# Substitutions in a minibinder for a LysR substrate-binding domain

The target is a LysR substrate-binding domain-containing protein from Bacillota.

Target sequence: MQGLYVCRGYRQFYKGSGEIKLYTIGSQSACWDFERDYPLINCETDSFIMPALGRDDDVVSLFDRNGIVPNIHFTTLENFATMAMIEKGLGMSVMNNLITEKWNCDVVKIPVDPPSRITLGLAVPSYKQASPAVKRFIKYAVERLKKIE

Starting binder sequence: MEEEILEKGFEKLEQAIRLFLEASGLPSRKVSSVVESKSTGSRYLFTFELIRRPGSIIIFIAIRELEPEN

Structure prediction before any mutation:
């Protein structure tokens, strides 16, 4: 997707390139309903592990806009610690797909309902005036970012 | 710009996105990385400025070709 985007008071070239989705992350040994997305309201009763000291804006915003107060059993500093705790059956969490792809952990990912997506856009002051190097990199990066699941 | 530089530059972009997502409460961040090709000696300075907006992250990209070290 291509378009114009206003930032810092000037028109700027913006190219939509991908989406970051939030997923419910749970233990392989727990019982999950794979025939539907995970109802976010269930975070009020399931044992929730709050990632990034509760400072992850995407997670906090998701709960806030849905009026949900998660049942926080643990809070972690690092995503790897969260993943390790989930593997051990200490709880579940919500994370974006870029974080979960970094870690090769034995966990289950289930899309959240309602869904949460973050659009990624690559921008330059002017695409017409951009150098050949910038243009080539943007084309490359757009195609690579579209493959984020 | 050669394939090696594109791949390494993208790795830096992806890392910048991941770190920005993990940096709760941060409305913007600017990072720069030098990317170098082992095969040609080409060097580029990649600068990413990430800005959080409602429902999106906008990433301004600047690339500057550097003089070879040798």
């Amino acid at each position: 997707m291509q378009g114009l985007y206003v930032c810092r008071g000037y028109r700027q070239f913006y190219k939509g390139s991908g989406e970051i989705k939030l997923y419910t992350i749970g233990s392989q040994s727990a019982c999950w309903d794979f025939e539907r997305d995970y109802p976010l309201i269930n975070c009020e009763t399931d044992s929730f592990i709050m990632p990034a000291l509760g400072r992850d804006d995407d997670v906090v915003s998701l709960f806030d806009r849905n009026g949900i107060v998660p049942n926080i059993h643990f809070t972690t500093l690092e995503n790897f610690a969260t993943m390790a705790m989930i593997e051990k059956g200490l709880g579940m969490s919500v994370m974006n797909n870029l974080i979960t792809e970094k870690w090769n952990c034995d966990v289950v990912k289930i899309p959240v309902d309602p869904p949460s997506r973050i659009t990624l856009g690559l921008a330059v002051p002017s695409y017409k005036q951009a150098s050949p190097a910038v243009k080539r990199f943007i084309k490359y990066a757009v195609e690579r970012l579209k493959k984020i699941e | 710009m050669e394939e090696e530089i594109l791949e390494k530059g993208f790795e830096k972009l992806e890392q910048a996105i991941r770190l920005f997502l993990e940096a709760s409460g941060l409305p913007s961040r600017k990072v720069s990385s030098v990317v170098e090709s082992k095969s040609t000696g080409s060097r580029y300075l990649f600068t990413f400025e990430l800005i959080r907006r409602p429902g999106s992250i906008i990433i301004f990209i600047a690339i500057r070709e550097l003089e070879p070290e040798n």

All structures and changes in binding described here are computed predictions, not measurements.

## Glu49Tyr

How would Glu49Tyr change the binder's engagement with the target?

Result: Predicted engagement is essentially unchanged. Glu49, in the binder's second strand, forms a salt bridge with target Arg8, whereas the uncharged tyrosine finds no lasting partner. Binder Phe60 gains a contact with target Val124. The salt bridge appears dispensable, and the starting design remains the parent, the design on which the next variant is built.

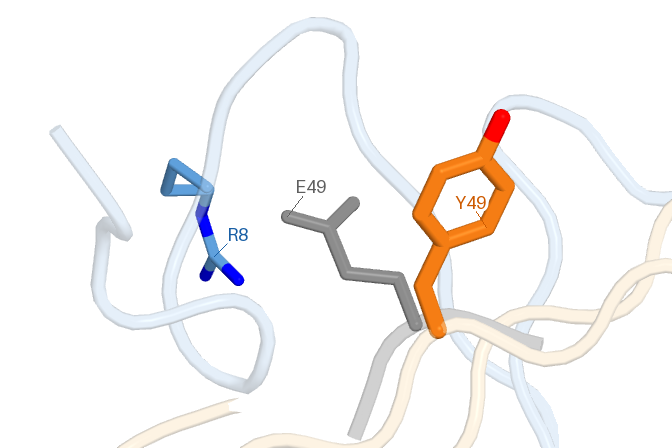
Glu49Tyr beside target Arg8, with the old side chain in gray, the new one in orange and the target in blue. In every panel, a dashed line is a polar contact in that particular model; the description keeps to bonds found in a majority of the models.

## Ser24Trp

What is the binding consequence of Ser24Trp?

Result: Modelled binding is about the same, and the parent stays. Ser24, in a binder loop, lies against target Arg55 and Asp56 and hydrogen-bonds to the Arg55 backbone. Tryptophan loses that bond but extends the packing to target Ala52, so the loss and gain may offset each other.

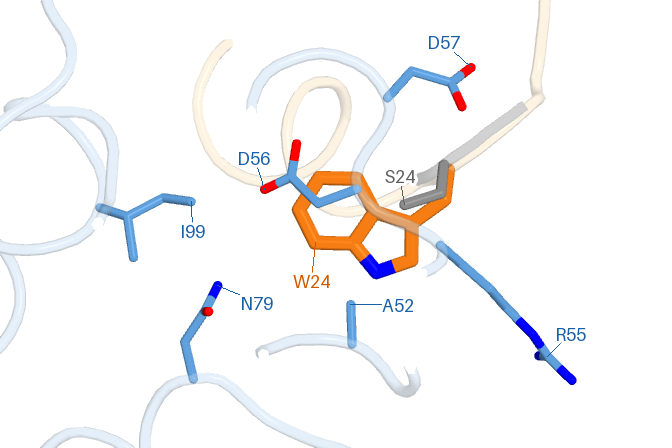
Ser24Trp with target residues including Ala52, Arg55 and Asp56.

## Gly55Ser

Does Gly55Ser improve binding to the target?

Result: No, it is predicted to be roughly neutral and is not kept. Binder Gly55 sits in the loop before the third strand and makes a backbone hydrogen bond with target Thr119. Serine preserves this bond, which needs no particular side chain, and its hydroxyl adds no contact.

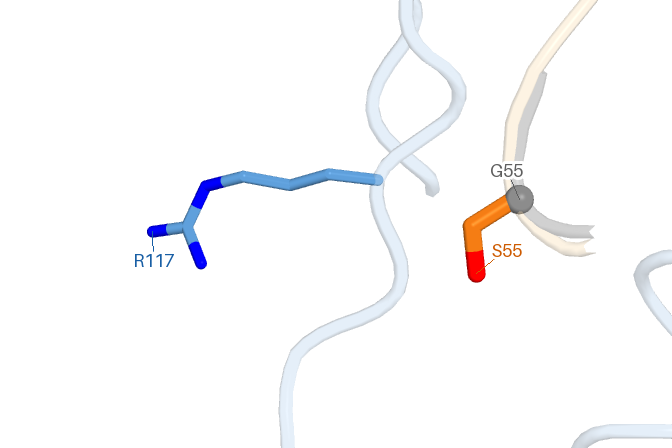
Gly55Ser beside target Arg117.

## Gly55His

Is Gly55His bad news for binding?

Result: No, the prediction is neither good nor bad. Histidine makes the same backbone bond to target Thr119 as glycine, and its ring picks up no partner. The loop seems to have room for a bulky residue without profiting from it, and the parent keeps glycine.

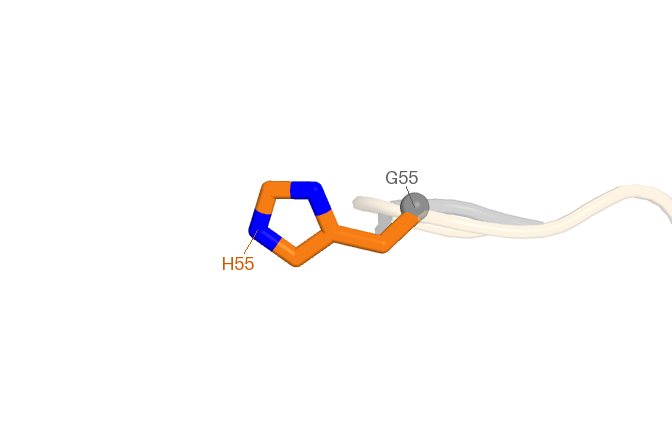
Gly55His, with no target residue near enough to draw.

## Ala62Gly

Does Ala62Gly make this binder stickier to the target?

Result: No, it is modelled as about equally sticky, so alanine stays. Position 62 lies in the binder's third strand, and neither residue holds a contact with the target. Neighbouring binder Ile63 gains packing against target Ala133, with no evident benefit.

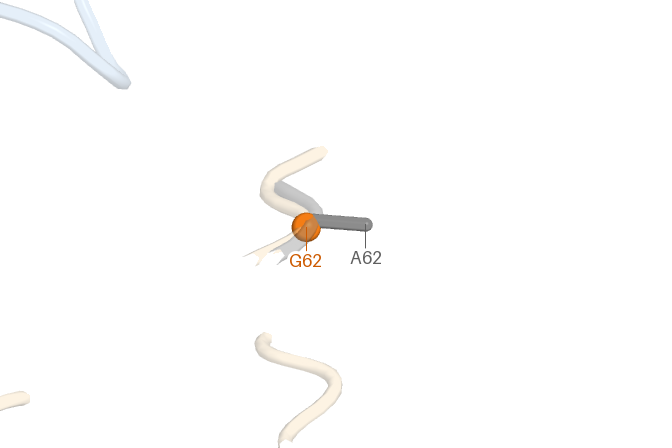
Ala62Gly, with no target residue close enough to show.

## Ser56Ala

Does the Ser56Ala variant lose affinity for the target?

Result: No, predicted affinity is preserved. At the start of the binder's third strand, serine and alanine both rest against target Thr119. This suggests that a small side chain suffices and the hydroxyl matters little. The parent is unchanged.

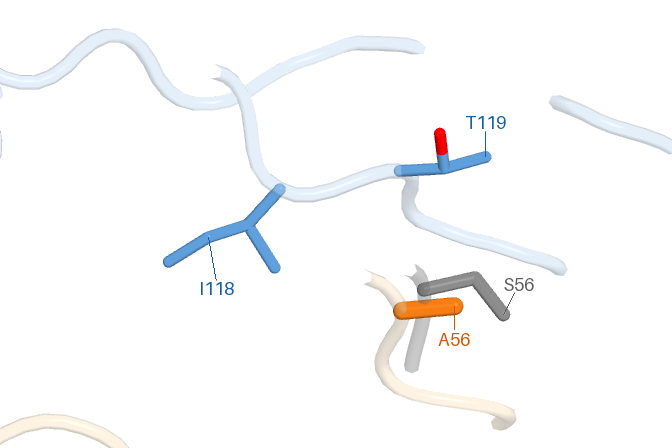
Ser56Ala with target Ile118 and Thr119.

## Ile57Arg

How would Ile57Arg change engagement with the target?

Result: Computed engagement stays about level, and isoleucine is retained. Ile57, in the binder's third strand, packs against target Ile118 and Leu120. Arginine gives up Ile118 and forms a salt bridge with target Asp58, keeping the backbone bonds to target Thr119 and Gly121.

Elsewhere, binder Arg18 pairs with target Glu101, while binder Phe48, Ile59 and Phe60 lose contact with target Phe137, Leu122 and Cys7, respectively. The new charge pairs may compensate for lost hydrophobic packing.

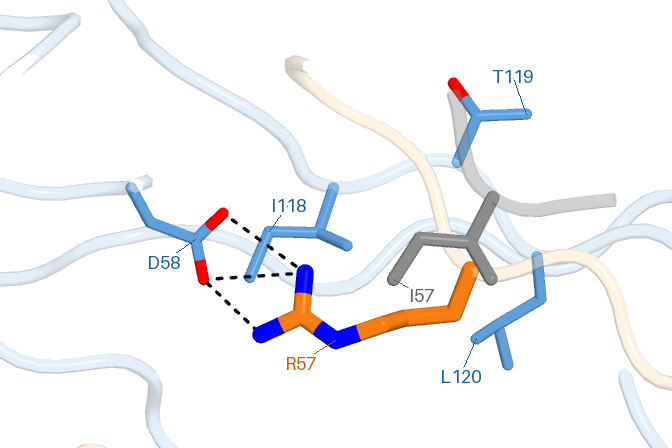
Ile57Arg among target Asp58, Ile118, Thr119 and Leu120.

## Glu3Val

What does Glu3Val mean for binding?

Result: Predicted binding is largely unaltered, and the variant is set aside. Glu3, early in the binder's first helix, only grazes target Arg136 and Tyr140, and valine just brushes Arg136. There is probably little to gain or lose at so peripheral a position.

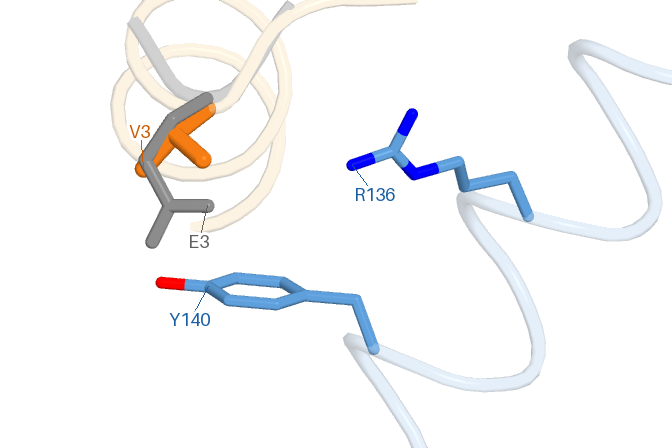
Glu3Val near target Arg136 and Tyr140.

## Gly55Asn

Does Gly55Asn improve binding?

Result: No, the modelled effect is roughly neutral, and glycine remains. Like serine and histidine, asparagine keeps the backbone bond to target Thr119 and adds nothing further. Together, these variants suggest that this binder loop position works through its main chain.

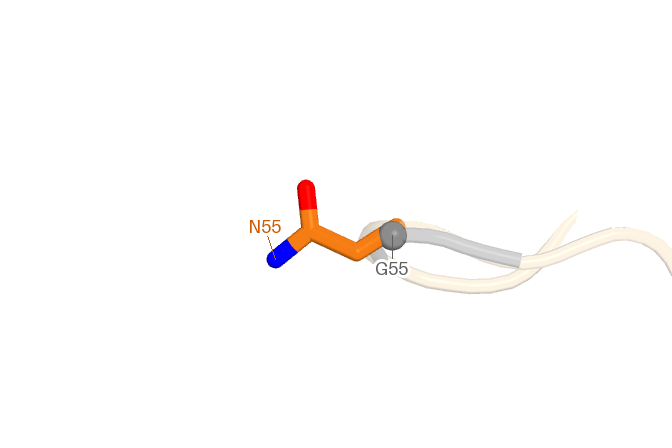
Gly55Asn, with no target residue within drawing range.

## Leu6Glu

Is Leu6Glu bad news for binding?

Result: No, it is predicted to make little difference, and the parent stands. Leu6, in the binder's first helix, packs against target Arg136, Phe137 and Tyr140. Glutamate loses Phe137 but keeps the others and forms a salt bridge with Arg136, which plausibly explains why a charge is tolerated here. Binder Arg18 also pairs with target Glu101, while binder Ile58 loses target Tyr5.

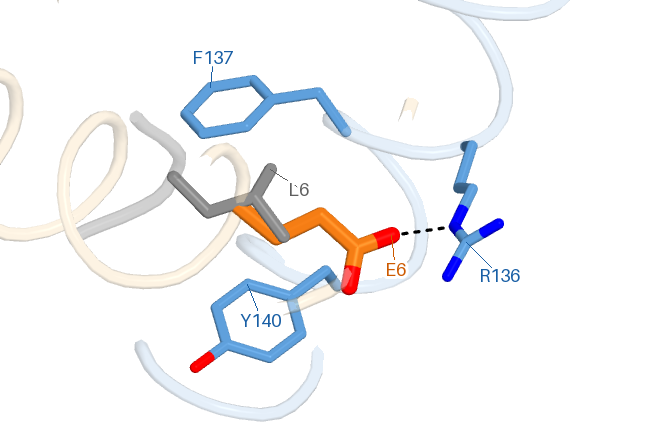
Leu6Glu with target Arg136, Phe137 and Tyr140.

## Ile58Asn

Does Ile58Asn make the binder stickier?

Result: No, it is expected to be about as sticky as the parent and is not adopted. Ile58, in the binder's third strand, lies against target Tyr5 and Tyr14. Polar asparagine leaves both rings and only skims target Gly121, and binder Phe60 loses target Cys7. The contacts do not explain why these losses cost so little.

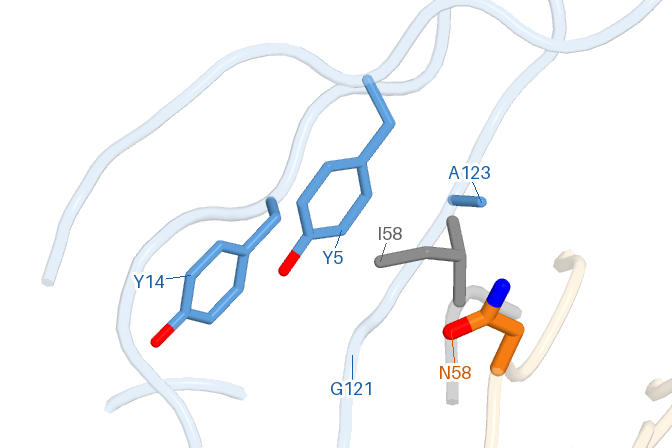
Ile58Asn with target Tyr5, Tyr14, Gly121 and Ala123.

## Leu21Tyr

Does the Leu21Tyr variant lose affinity?

Result: No, computed affinity holds about steady, and leucine stays. Leu21, in the binder's first helix, touches target Ile20 and Leu98. Tyrosine keeps Ile20, exchanges Leu98 for target Asn96 and hydrogen-bonds to target Asp58. Binder Ile57 loses target Ile118 and binder Phe60 loses target Cys7, perhaps cancelling any benefit from the new bond.

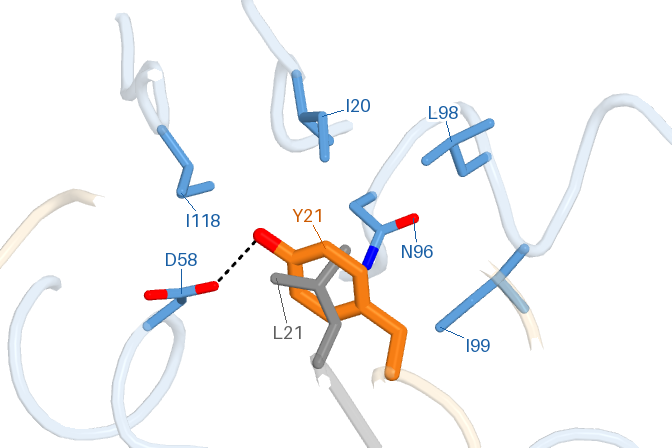
Leu21Tyr among target residues including Ile20, Asp58, Asn96 and Leu98.

## Phe10Trp

How would Phe10Trp change the binder's engagement?

Result: It strengthens predicted engagement, and this variant becomes the parent. In the binder's first helix, phenylalanine and tryptophan both nestle against target Tyr140, Ala141, Arg144 and Leu145. Since the partners are the same, the larger indole ring probably covers this helical patch more fully.

Binder Arg18 also gains a salt bridge with target Glu101, and binder Ile63 meets target Ala133. Each of these contacts also appears in a neutral variant, so neither seems sufficient alone.

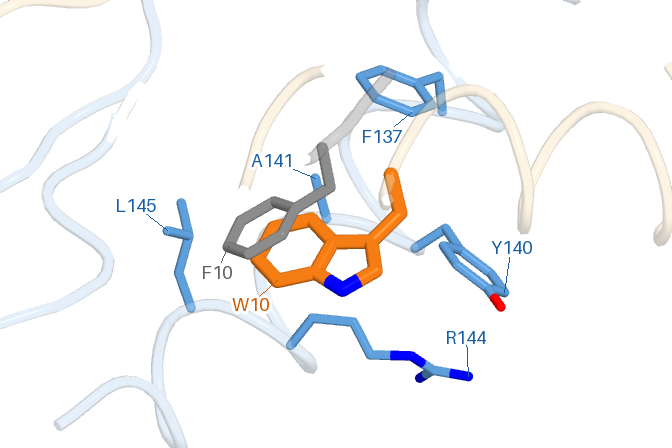
Phe10Trp with target Phe137, Tyr140, Ala141, Arg144 and Leu145.

## Leu21Arg

What is the binding consequence of Leu21Arg?

Result: Predicted binding is reduced, and the substitution is dropped. In the new parent, binder Leu21 packs against target Ile20, Asn96 and Leu98, and its backbone hydrogen-bonds to Asn96. Arginine keeps Ile20 and Leu98 but loses Asn96, bonding instead to the backbone of target Glu149.

Binder Ile17 gains target Ile148, but binder Arg18 and Ile63 lose target Glu101 and Ala133, respectively. Given that bulky tyrosine is tolerated in the earlier parent, the likelier problem is a charge among hydrophobic neighbours, or the accompanying rearrangement, rather than size alone.

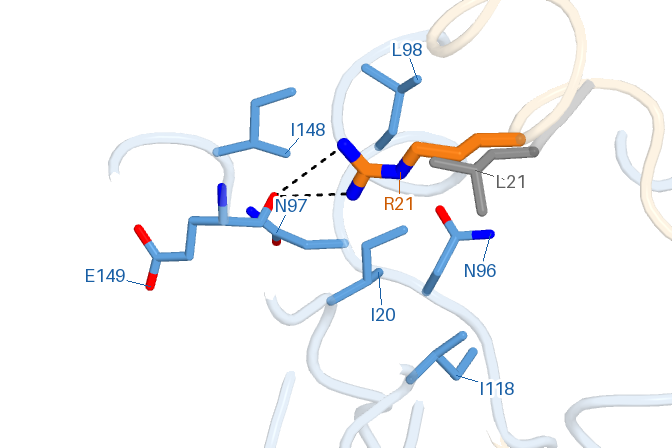
Leu21Arg with target residues including Ile20, Asn96, Leu98 and Glu149.

## Glu3Gly

Does Glu3Gly improve binding to the target?

Result: No, it is computed to be roughly neutral, so glutamate stays. In this parent, binder Glu3 forms a salt bridge with target Arg136, whereas glycine makes no persistent contact. A charge pair at the edge of an interface is often screened by water, which may be why its loss matters little.

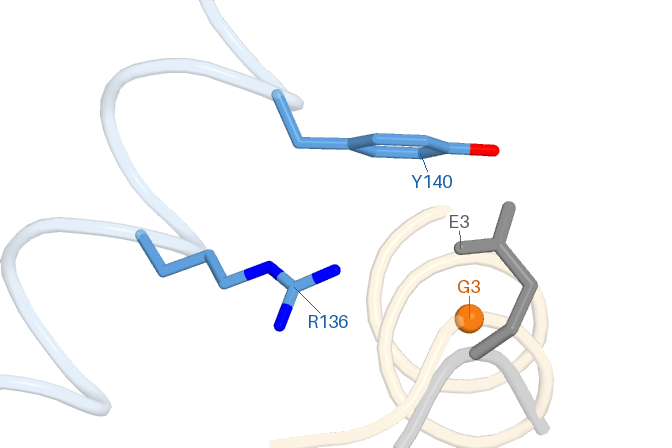
Glu3Gly near target Arg136 and Tyr140.

## Glu22Arg

Is Glu22Arg bad news for binding?

Result: No, the prediction is good news, and Arg22 joins Trp10 in the parent. Glu22, at the end of the binder's first helix, forms a salt bridge with target Lys102 and hydrogen-bonds through its backbone to target Asn79. Arginine keeps the backbone bond, still lies against Lys102 and adds packing with target Leu98.

Its long aliphatic stem may suit that leucine. However, the substitution also replaces an attractive charge pair with neighbouring positive charges, so the contacts explain the gain only in part.

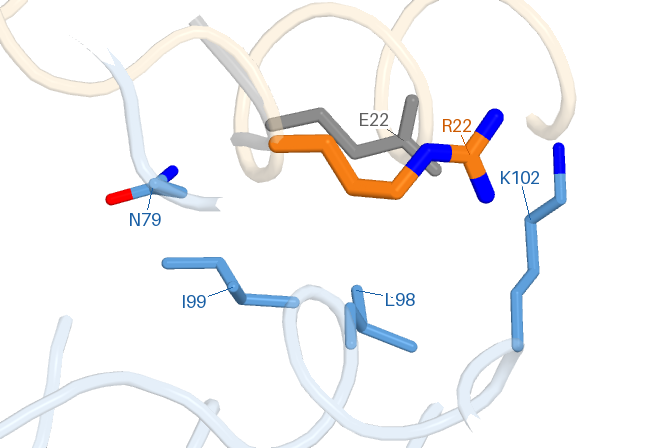
Glu22Arg with target Asn79, Leu98, Ile99 and Lys102.

## Thr40Ser

Does Thr40Ser make this binder stickier?

Result: No, predicted stickiness is about equal, and the parent keeps threonine. Position 40 is in a binder loop where neither residue settles against the target, so removing a methyl group has little to disturb. Binder Phe60 loses its contact with target Tyr5 at no apparent cost.

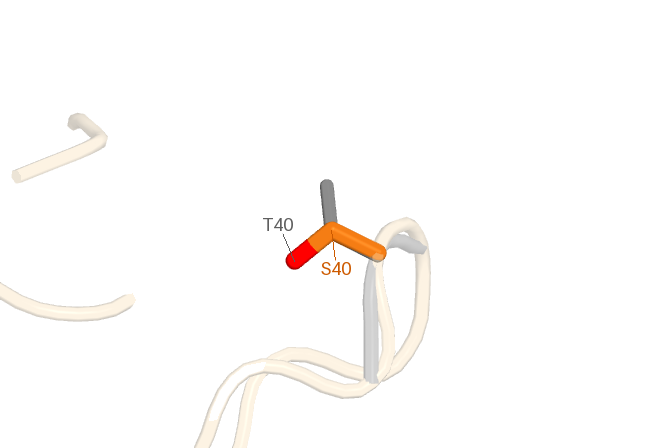
Thr40Ser, with no target residue near enough to show.

## Leu21Ala, Ser24Gly and Phe60Asp

Does the variant combining Leu21Ala, Ser24Gly and Phe60Asp lose affinity?

Result: No, it gains predicted affinity, and all three substitutions are carried forward. In the binder's first helix, Ala21 gives up leucine's packing with target Ile20 and Asn96, but keeps target Leu98 and the backbone bond to Asn96. In the following loop, Gly24 replaces serine's hydrogen bonds to target Asp56 and Asn79 with a bond between its backbone and that of target Asp57. In the third strand, Asp60 trades phenylalanine's packing against target Tyr5, Cys7, Gln12 and Ala123 for a hydrogen bond to Gln12.

Elsewhere, binder Ile17 gains target Leu120 and Ile148, binder Ile51 gains target Cys7, and binder Ile58 loses target Tyr14. Smaller side chains may let the binder settle more snugly, but no substitution is tested alone, so none can take the credit.

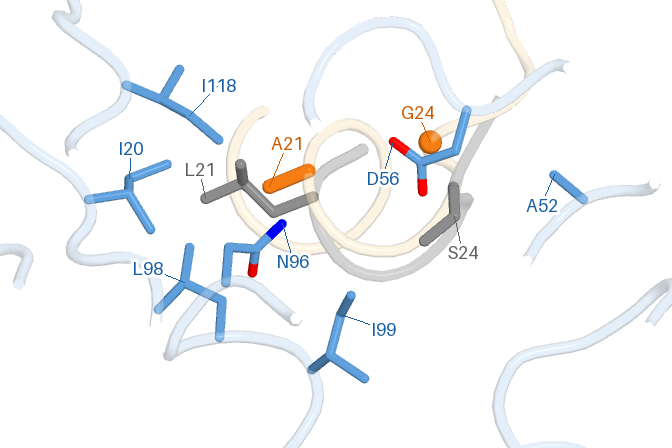
Leu21Ala and Ser24Gly with target residues including Ile20, Asp56, Asn96 and Leu98.

## The final design

The best design carries Phe10Trp, Leu21Ala, Glu22Arg, Ser24Gly and Phe60Asp. It is predicted to bind far better than the starting design, and its interface is modelled with confidence.

Final binder sequence: MEEEILEKGWEKLEQAIRLFARAGGLPSRKVSSVVESKSTGSRYLFTFELIRRPGSIIIDIAIRELEPEN

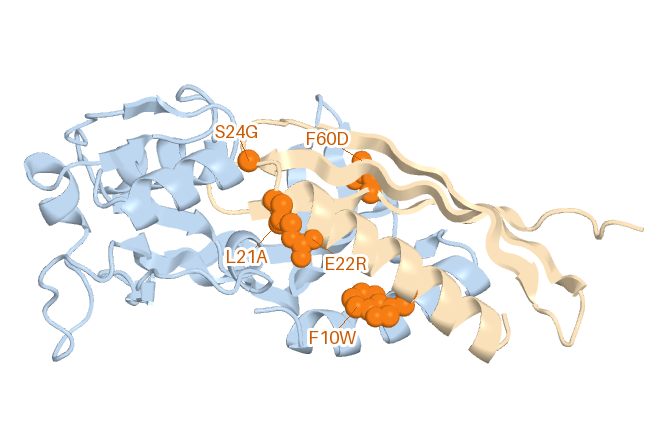
The final complex, with the target in pale blue, the binder in pale orange and side chains that differ from the start as orange spheres.

## What does this target want from a binder?

The predictions favor a paired strand supported by hydrophobic packing. The backbones of binder Gly55, Ile57, Ile59 and Ile61 hydrogen-bond along target Thr119, Gly121 and Ala123. Binder Leu6, Leu13, Phe46, Phe48, Ile61 and Ile63 gather around target Phe137. Nearby, binder position 10 suits a large aromatic residue, with tryptophan preferred to phenylalanine against target Tyr140, Ala141, Arg144 and Leu145.

At binder position 22, the predictions favor arginine over glutamate. In the final model, it joins binder Arg18 in pairing with target Glu101. Small residues at binder positions 21 and 24, bonding through their backbones to target Asn96 and Asp57, are favored in combination with binder Asp60.

The substitution to avoid is arginine at binder position 21, beside hydrophobic target Ile20 and Leu98. Those tried at binder positions 3, 6, 40, 49, 55 to 58 and 62 bring no clear predicted gain. Salt bridges alone are a poor guide here, since several come and go with little change in modelled binding.